# Shaping a helical minibinder against a MarR-type protein

The starting design is a 75-residue minibinder whose two helices lie against a largely hydrophobic surface of an HTH marR-type domain-containing protein from Gemmatimonas. All structures and outcomes here are computed predictions, with no experiment behind them.

Target sequence: MRASQHPAVVEFLDRFSAMMEPEGLPRPAGRMLGLFFVDGGPFTAEELSERLQISRSNVSTTVRLLESLGVVHRTRMPGERTDRFRLHDDPFVPMLQASVMRANRMRTLVRECRSALPASLKPAAQRLRPLEQFFGHAAEWLAGMAGAWPGGRRPRG

Starting binder sequence: SFEEEEEEYMEYYEEALKSLEEMYEEFKEENGGDDDELFEELFEALKSRFRMNFLFFMVTFALREAEEEEEEEEE

Predicted complex (target, then binder):
Amino acid sequence: MRASQHPAVVEFLDRFSAMMEPEGLPRPAGRMLGLFFVDGGPFTAEELSERLQISRSNVSTTVRLLESLGVVHRTRMPGERTDRFRLHDDPFVPMLQASVMRANRMRTLVRECRSALPASLKPAAQRLRPLEQFFGHAAEWLAGMAGAWPGGRRPRG
Amino acid sequence: SFEEEEEEYMEYYEEALKSLEEMYEEFKEENGGDDDELFEELFEALKSRFRMNFLFFMVTFALREAEEEEEEEEE
Repeated sequence: MRASQHPAVVEFLDRFSAMMEPEGLPRPAGRMLGLFFVDGGPFTAEELSERLQISRSNVSTTVRLLESLGVVHRTRMPGERTDRFRLHDDPFVPMLQASVMRANRMRTLVRECRSALPASLKPAAQRLRPLEQFFGHAAEWLAGMAGAWPGGRRPRG
Repeated sequence: SFEEEEEEYMEYYEEALKSLEEMYEEFKEENGGDDDELFEELFEALKSRFRMNFLFFMVTFALREAEEEEEEEEE
């Protein structure tokens, strides 16, 4: 019997995903992440579809979300036709760096809009300034936390 | 030890949350000091994402430790 089929694991996946949903993680993503915690992977998209009983389309969307969070990454071995997905071994700094990148992309997008506005739209440009500042502060804070992370100081065997 | 590492990670987390609150207060002061529903929501989303990232790490850390203990017992 695969671990993912054991009643205790089935209950874990359900409760974990329910706990994560208020934090902004859709239920399929929480279930997928919980599966990775229990079973390790790596998995193909077809294996994830079978294990979680969701469509291949839903797997694709869900995996991309977990990748964008920095918690899962994909590999493709030479000669293989499909990707395999696995939990990042030490995901904290990668997840923070993914968040830094997202905050900087938003900061840049807002700045570019502000720079493109003509003088006649100065009130709109002024309304966008706090938004650019917020993402700037967020990016700096996240980068600082990644740099201050104590886990990166330990040797890995 | 696992316990020493766990304490170090929790201290980091508590300091991080404190500094995050300080960052948001600084942001608000720079922008008139008023509460704003948009920025409150953005701030809460940032905090929630950070908490989720830390939780995911702590789970992977605990799982790795459990695997190491099983290997030692098999020897």

Binder helix 1 follows the target from P130 to G151, past F134, W141 and W149. Helix 2 shares that surface, then continues across target F92 and M95 toward M20 and F37. Each mutant is made from the current lead, initially the starting design, and is compared with it. Edited residues always belong to the binder.

## Polar contacts at the rim

The first mutant is M23L+E30Q. Binder M23 rests against target H137 and W141, while E30 hydrogen-bonds to that histidine. The mutant ranks about level and is not kept. Leucine preserves both contacts, but glutamine only grazes the histidine, suggesting that this hydrogen bond contributes little.

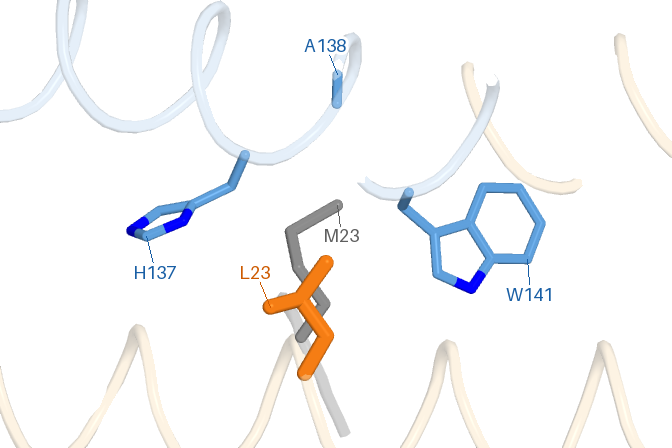
M23L beside target H137, A138 and W141, with the old side chain gray, the new one orange and target residues blue. In every panel, a dashed line is a polar contact in that particular model; the discussion ignores those that don't recur across predictions.

In E5A+S48A, E5 has no stable partner, whereas S48 hydrogen-bonds to target E23, including its backbone. The modelled interface is essentially unchanged, and the current lead stays. A48 hardly reaches the glutamate, and binder R51 loses its salt bridge to it, so this polar cluster appears dispensable.

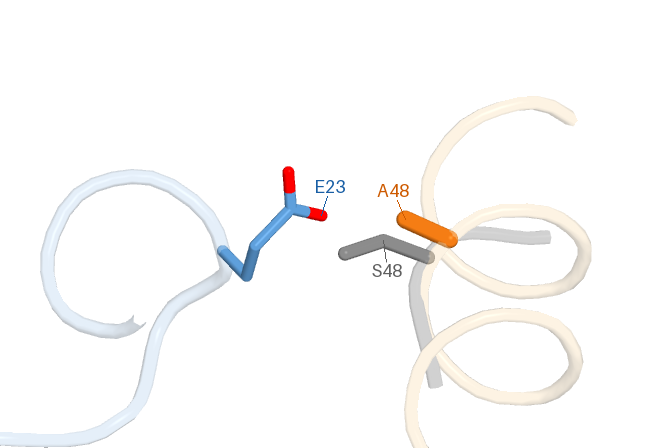
S48A next to target E23.

E5Q+R51H changes the same free glutamate and the arginine that pairs with target E23. Predicted binding holds steady, and neither edit is retained. Neither new residue makes a lasting contact. The lost salt bridge may be worth little because water competes for exposed charges.

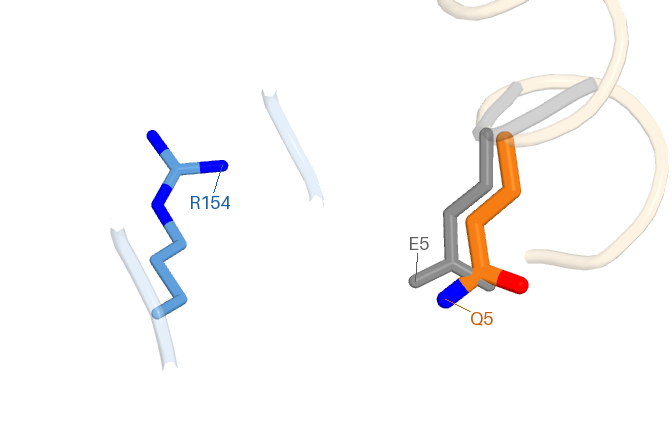
E5Q shown with target R154.

## The central hydrophobic surface and its flanks

A16P+F56Y alters an alanine that brushes target W141 and M145 and a phenylalanine nestled among target M20, L33, F37, V71 and M95. The mutant ranks far lower and is discarded. No reliable pose emerges, so there are no contacts to interpret. Proline may disrupt helix 1, and tyrosine may bury an unpaired hydroxyl.

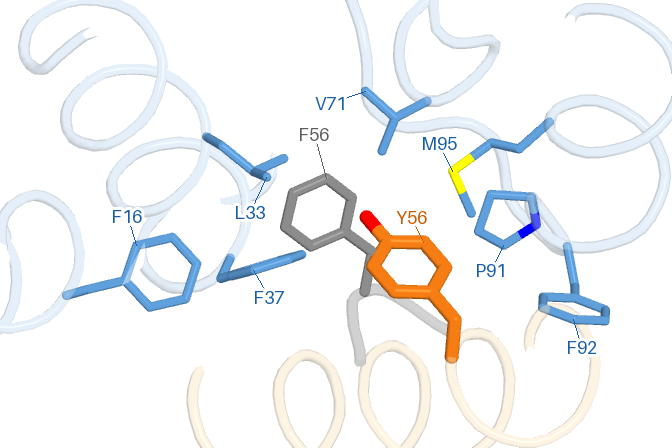
F56Y overlaid on the earlier design's pose, among target F16, L33, F37, V71, P91, F92 and M95.

Next comes R49W+F54R. R49 touches target L69 near the like charge of target R102, and F54 lies against target F92 and W149. The modelled interface deteriorates sharply, and the pair is dropped. W49 reaches target M95, L96, S99 and L142, but R54 has no stable partner and the pose shifts. Replacing an aromatic contact with a charge plausibly outweighs anything tryptophan adds, though its bulk could also displace the binder.

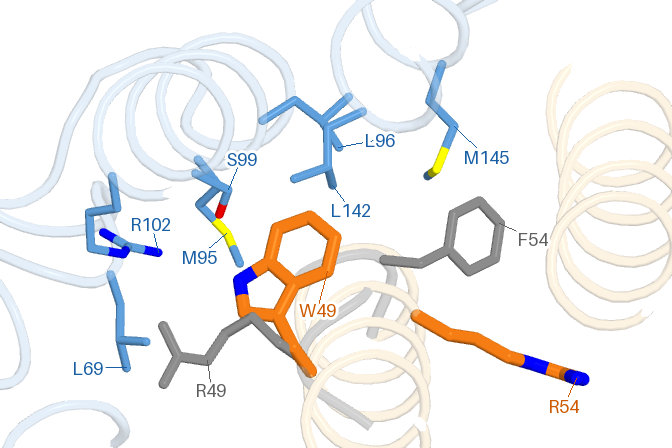
R49W and F54R with target L69, M95, L96, S99, R102, L142 and M145.

A16L+R49K revisits the alanine near target W141 and M145 and the arginine on target L69. The pair is predicted to impair binding and is set aside. L16 meets target M145 and W149, but binder Y9 and Y12 lose contacts, perhaps through crowding. K49 gives up the leucine contact while remaining near target R102.

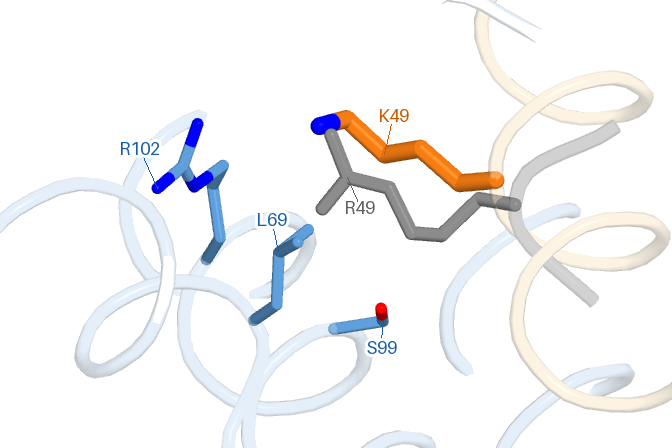
R49K near target L69, S99 and R102.

V59R+L63I changes two residues that lean on target F37. The ranking scarcely moves, leaving the current lead in place. I63 keeps that contact, R59 only skims target F12, and binder R64 gains a hydrogen bond to the backbone of target D89. This end of the interface seems able to trade one contact for another.

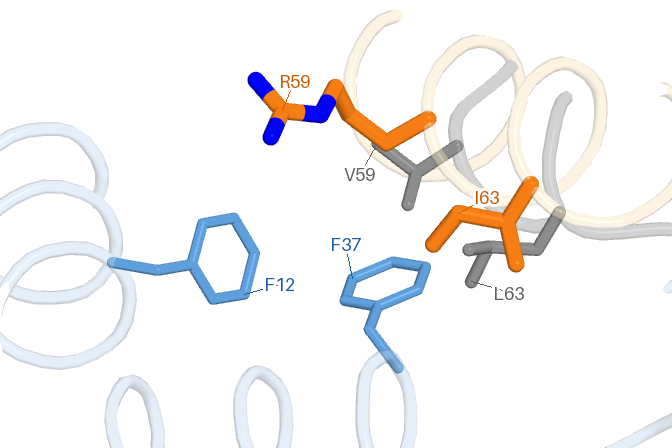
V59R and L63I beside target F12 and F37.

In N31V+N53M, loop residue N31 touches target P130 and hydrogen-bonds to target Q133, while N53 sits against target F92 and M95. The result is a near tie, and neither edit is adopted. M53 adds target L96, but V31 loses the hydrogen bond and several contacts lapse elsewhere, so gains and losses may cancel.

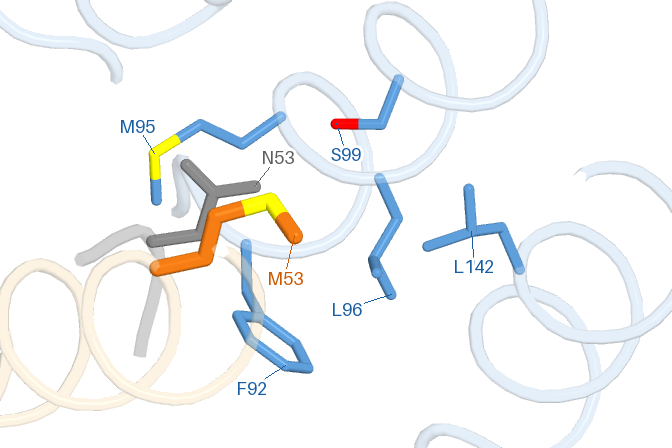
N53M among target F92, M95, L96, S99 and L142.

## Around target W149 and F92

E5V+E8D replaces the unengaged E5 and shortens E8, which touches target P150. The modelled interface is no better or worse, so the current lead stands. Neither new side chain holds on to the target, suggesting that the proline contact from position 8 is minor.

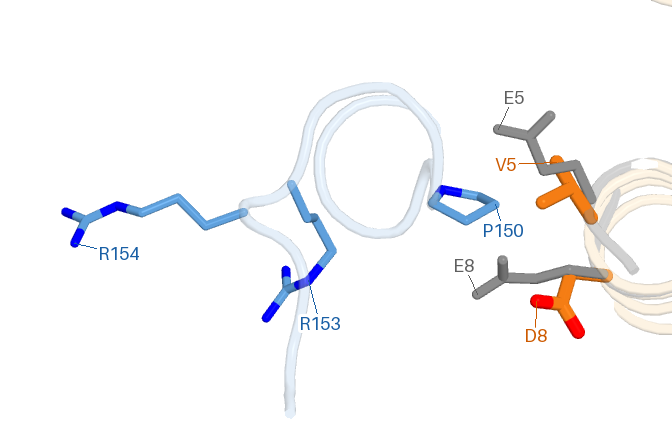
E8D and E5V with target P150, R153 and R154.

R49H+F57A removes the arginine near target L69 and R102 and a ring that contacts target F92 and W149. This mutant ranks alongside the current lead without replacing it. H49 hydrogen-bonds to target S99, and A57 still reaches both aromatic partners. Position 57 apparently can do without a large ring, although histidine could be masking a cost.

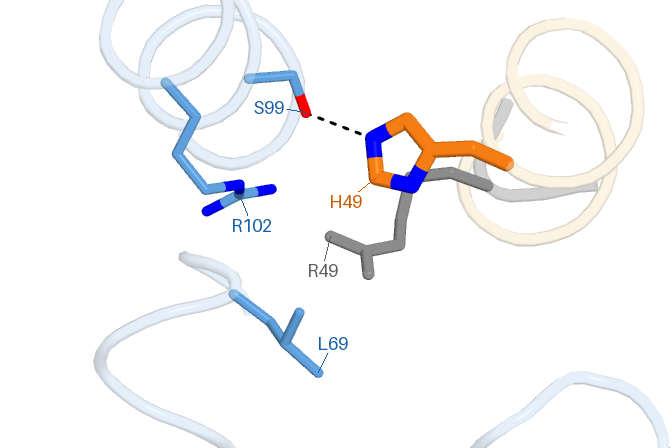
R49H beside target L69, S99 and R102.

In Y9Q+L55I, the tyrosine spans target W149, P150 and G151, and the leucine touches target M20. Predicted binding stays much the same, and the edits are left behind. Q9 retains only the tryptophan contact and I55 has no steady partner, so the lost contacts look peripheral.

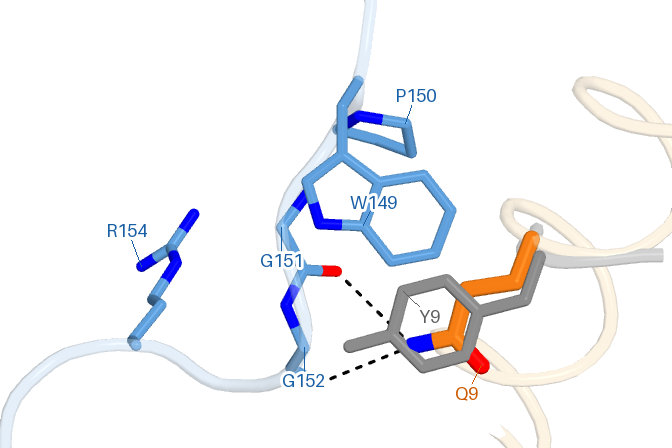
Y9Q with target W149, P150, G151, G152 and R154.

Y9K+F57S replaces that same tyrosine along with the ring lying on target F92 and W149. The modelled interface improves, and this mutant becomes the current lead. K9 keeps target W149, and S57 keeps target F92. The thinner contacts do not explain the gain. Removing two rings may ease crowding around the tryptophan, but neither edit can be credited alone.

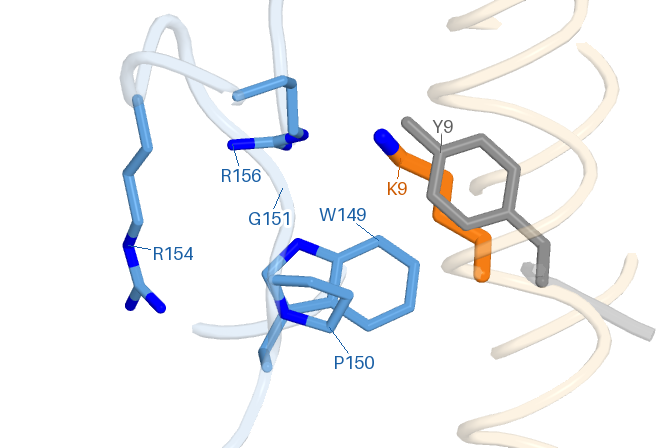
Y9K with target W149, P150, G151, R154 and R156.

## The patches around target F134 and F37

L42A+F56I trims a leucine on target F134 and the ring among target M20, L33, F37, V71 and M95. The mutant ranks higher, and both edits join the current lead. A42 still touches its partner. I56 retains target M20, L33 and M95, while binder M52 gains target M20. A compact hydrophobic residue at 56 may let helix 2 settle better, though the smaller residue at 42 could contribute too.

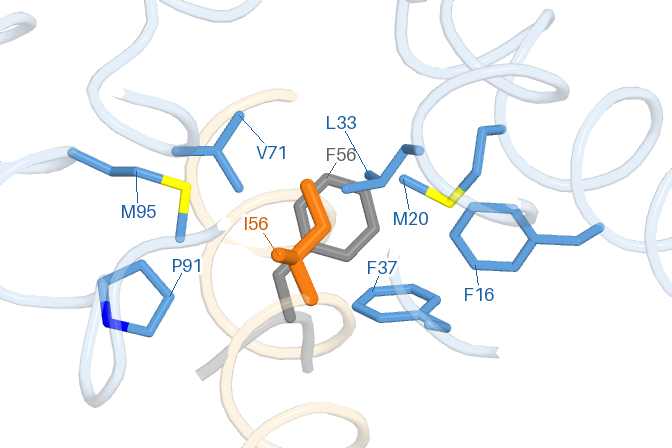
F56I among target F16, M20, L33, F37, V71, P91 and M95.

F39M+L63I changes a ring contacting target P130, L131 and F134 and the leucine on target F37. There is no appreciable change in rank, and the pair is not carried forward. Both replacements keep the same partners, consistent with sites that accept similar hydrophobic side chains.

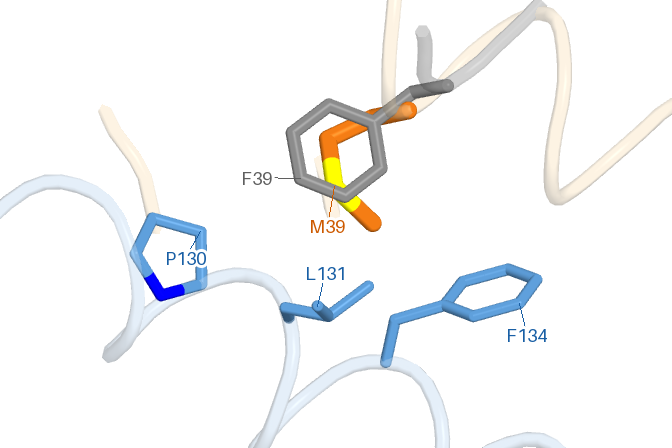
F39M against target P130, L131 and F134.

Y12M+F27M exchanges two rings on helix 1. Y12 contacts target F92, M145, A148, W149 and P150 and hydrogen-bonds to the M145 backbone; F27 covers target P130, Q133, F134 and H137. The modelled interface deteriorates, so both rings stay. M12 keeps only target W149 and P150, and M27 only target F134 and H137. Flexible methionine probably cannot reproduce these broad surfaces, and it lacks tyrosine's hydroxyl.

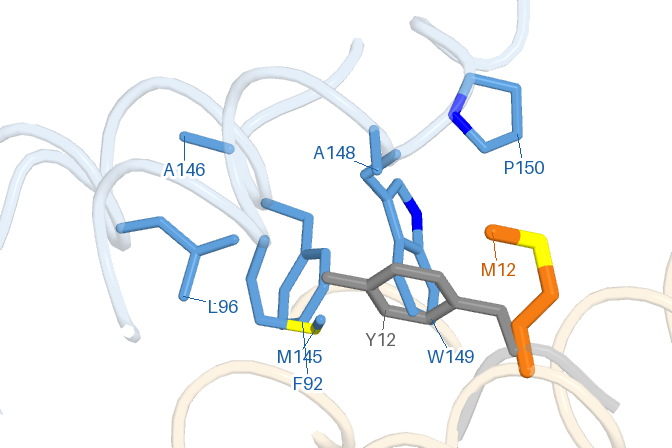
Y12M with target F92, L96, M145, A146, A148, W149 and P150.

A16I+L63F enlarges the alanine that grazes target W141 and M145 and the leucine beside target F37. It ranks lower and is rejected. I16 now presses on both neighbours, and F63 reaches target F12, F37 and V38. However, binder Y12 and F50 lose their packing against target M145, and binder L46 loses target A138. As with A16L, added bulk may hold more useful residues away.

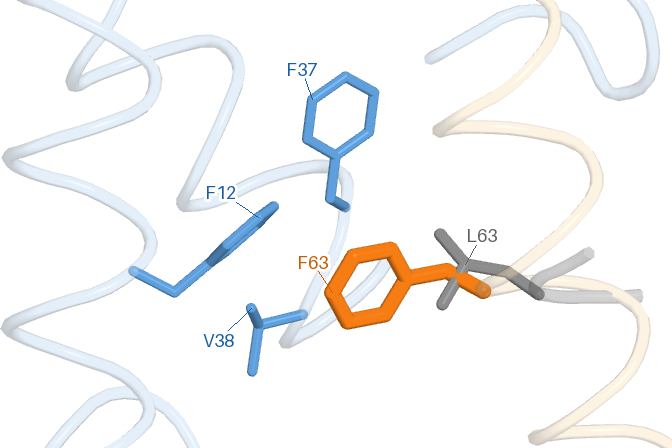
L63F beside target F12, F37 and V38.

## The surface around target P91 and M145

In N53A+T60V, the asparagine lies against target F92 and M95, and the threonine against target P91. The pair is predicted to improve binding and enters the current lead. A53 keeps both partners, and V60 adds target L87. Binder S57 gains a hydrogen bond to the target F92 backbone, while binder R64 forms a salt bridge with target D89, albeit near the positive target R86. Removing polar groups from a hydrophobic face plausibly helps, though the two edits are not separated.

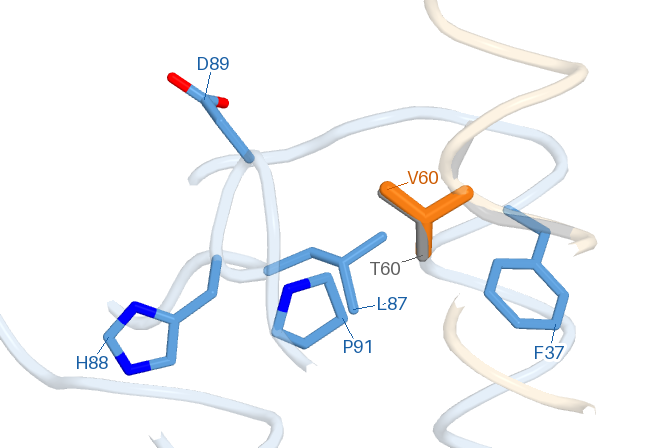
T60V with target F37, L87, H88, D89 and P91.

Y12K+S19F replaces the tyrosine held between target F92, M145 and W149 and a serine hydrogen-bonded to target W141. The mutant ranks far below the current lead and is dropped. K12 reaches only target W149 and P150, and F19 touches the tryptophan without the hydrogen bond. Both mutants lacking Y12 fare worse, which points to an anchoring role, although each carries a second edit.

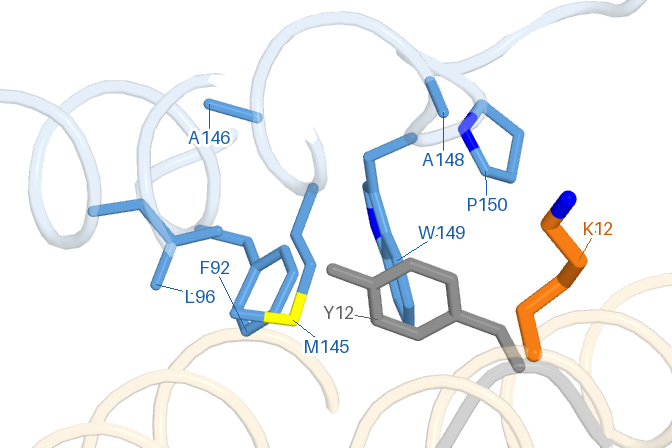
Y12K with target F92, L96, M145, A146, A148, W149 and P150.

F50V+I56Q alters a ring surrounded by target F92, L96, W141 and M145 and the isoleucine against target M20, L33 and M95. It is predicted to impair binding severely and is not kept. V50 retains only target W141, while Q56 places a polar amide among target L33, F37 and M95. An underfilled core and a buried polar group are both likely costs.

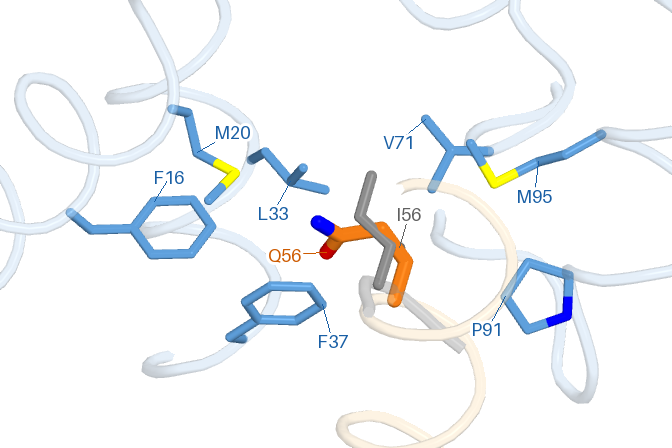
I56Q among target F16, M20, L33, F37, V71, P91 and M95.

## The interface as a whole

The best design carries Y9K+L42A+N53A+F56I+F57S+T60V. It ranks far above the start, and its interface is predicted with confidence.

Final binder sequence: SFEEEEEEKMEYYEEALKSLEEMYEEFKEENGGDDDELFEEAFEALKSRFRMAFLISMVVFALREAEEEEEEEEE

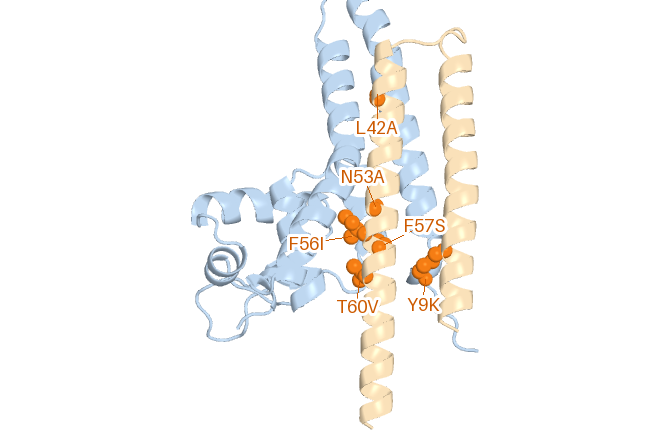
The final complex, with the target pale blue, the binder pale orange and side chains that differ from the start as orange spheres.

Because the edits come in pairs, lessons about single positions are inferences. The predictions favor keeping the binder's aromatic anchors: Y12, with its hydrogen bond to the target M145 backbone, F27 over target F134 and H137, and F50 and F54 around target F92. Along helix 2 they favor compact side chains, with alanine at 42 and 53, serine at 57, and hydrophobic isoleucine and valine at 56 and 60. Binder positions 5, 8, 9, 30, 48 and 51 appear tolerant of change.

The predictions argue against proline or bulk at binder position 16, polar groups at 56, and smaller or charged replacements for the anchors. Extra contacts from one large residue can come at its neighbours' expense, so the favored binder combines a few well-seated rings with smaller residues that leave them room.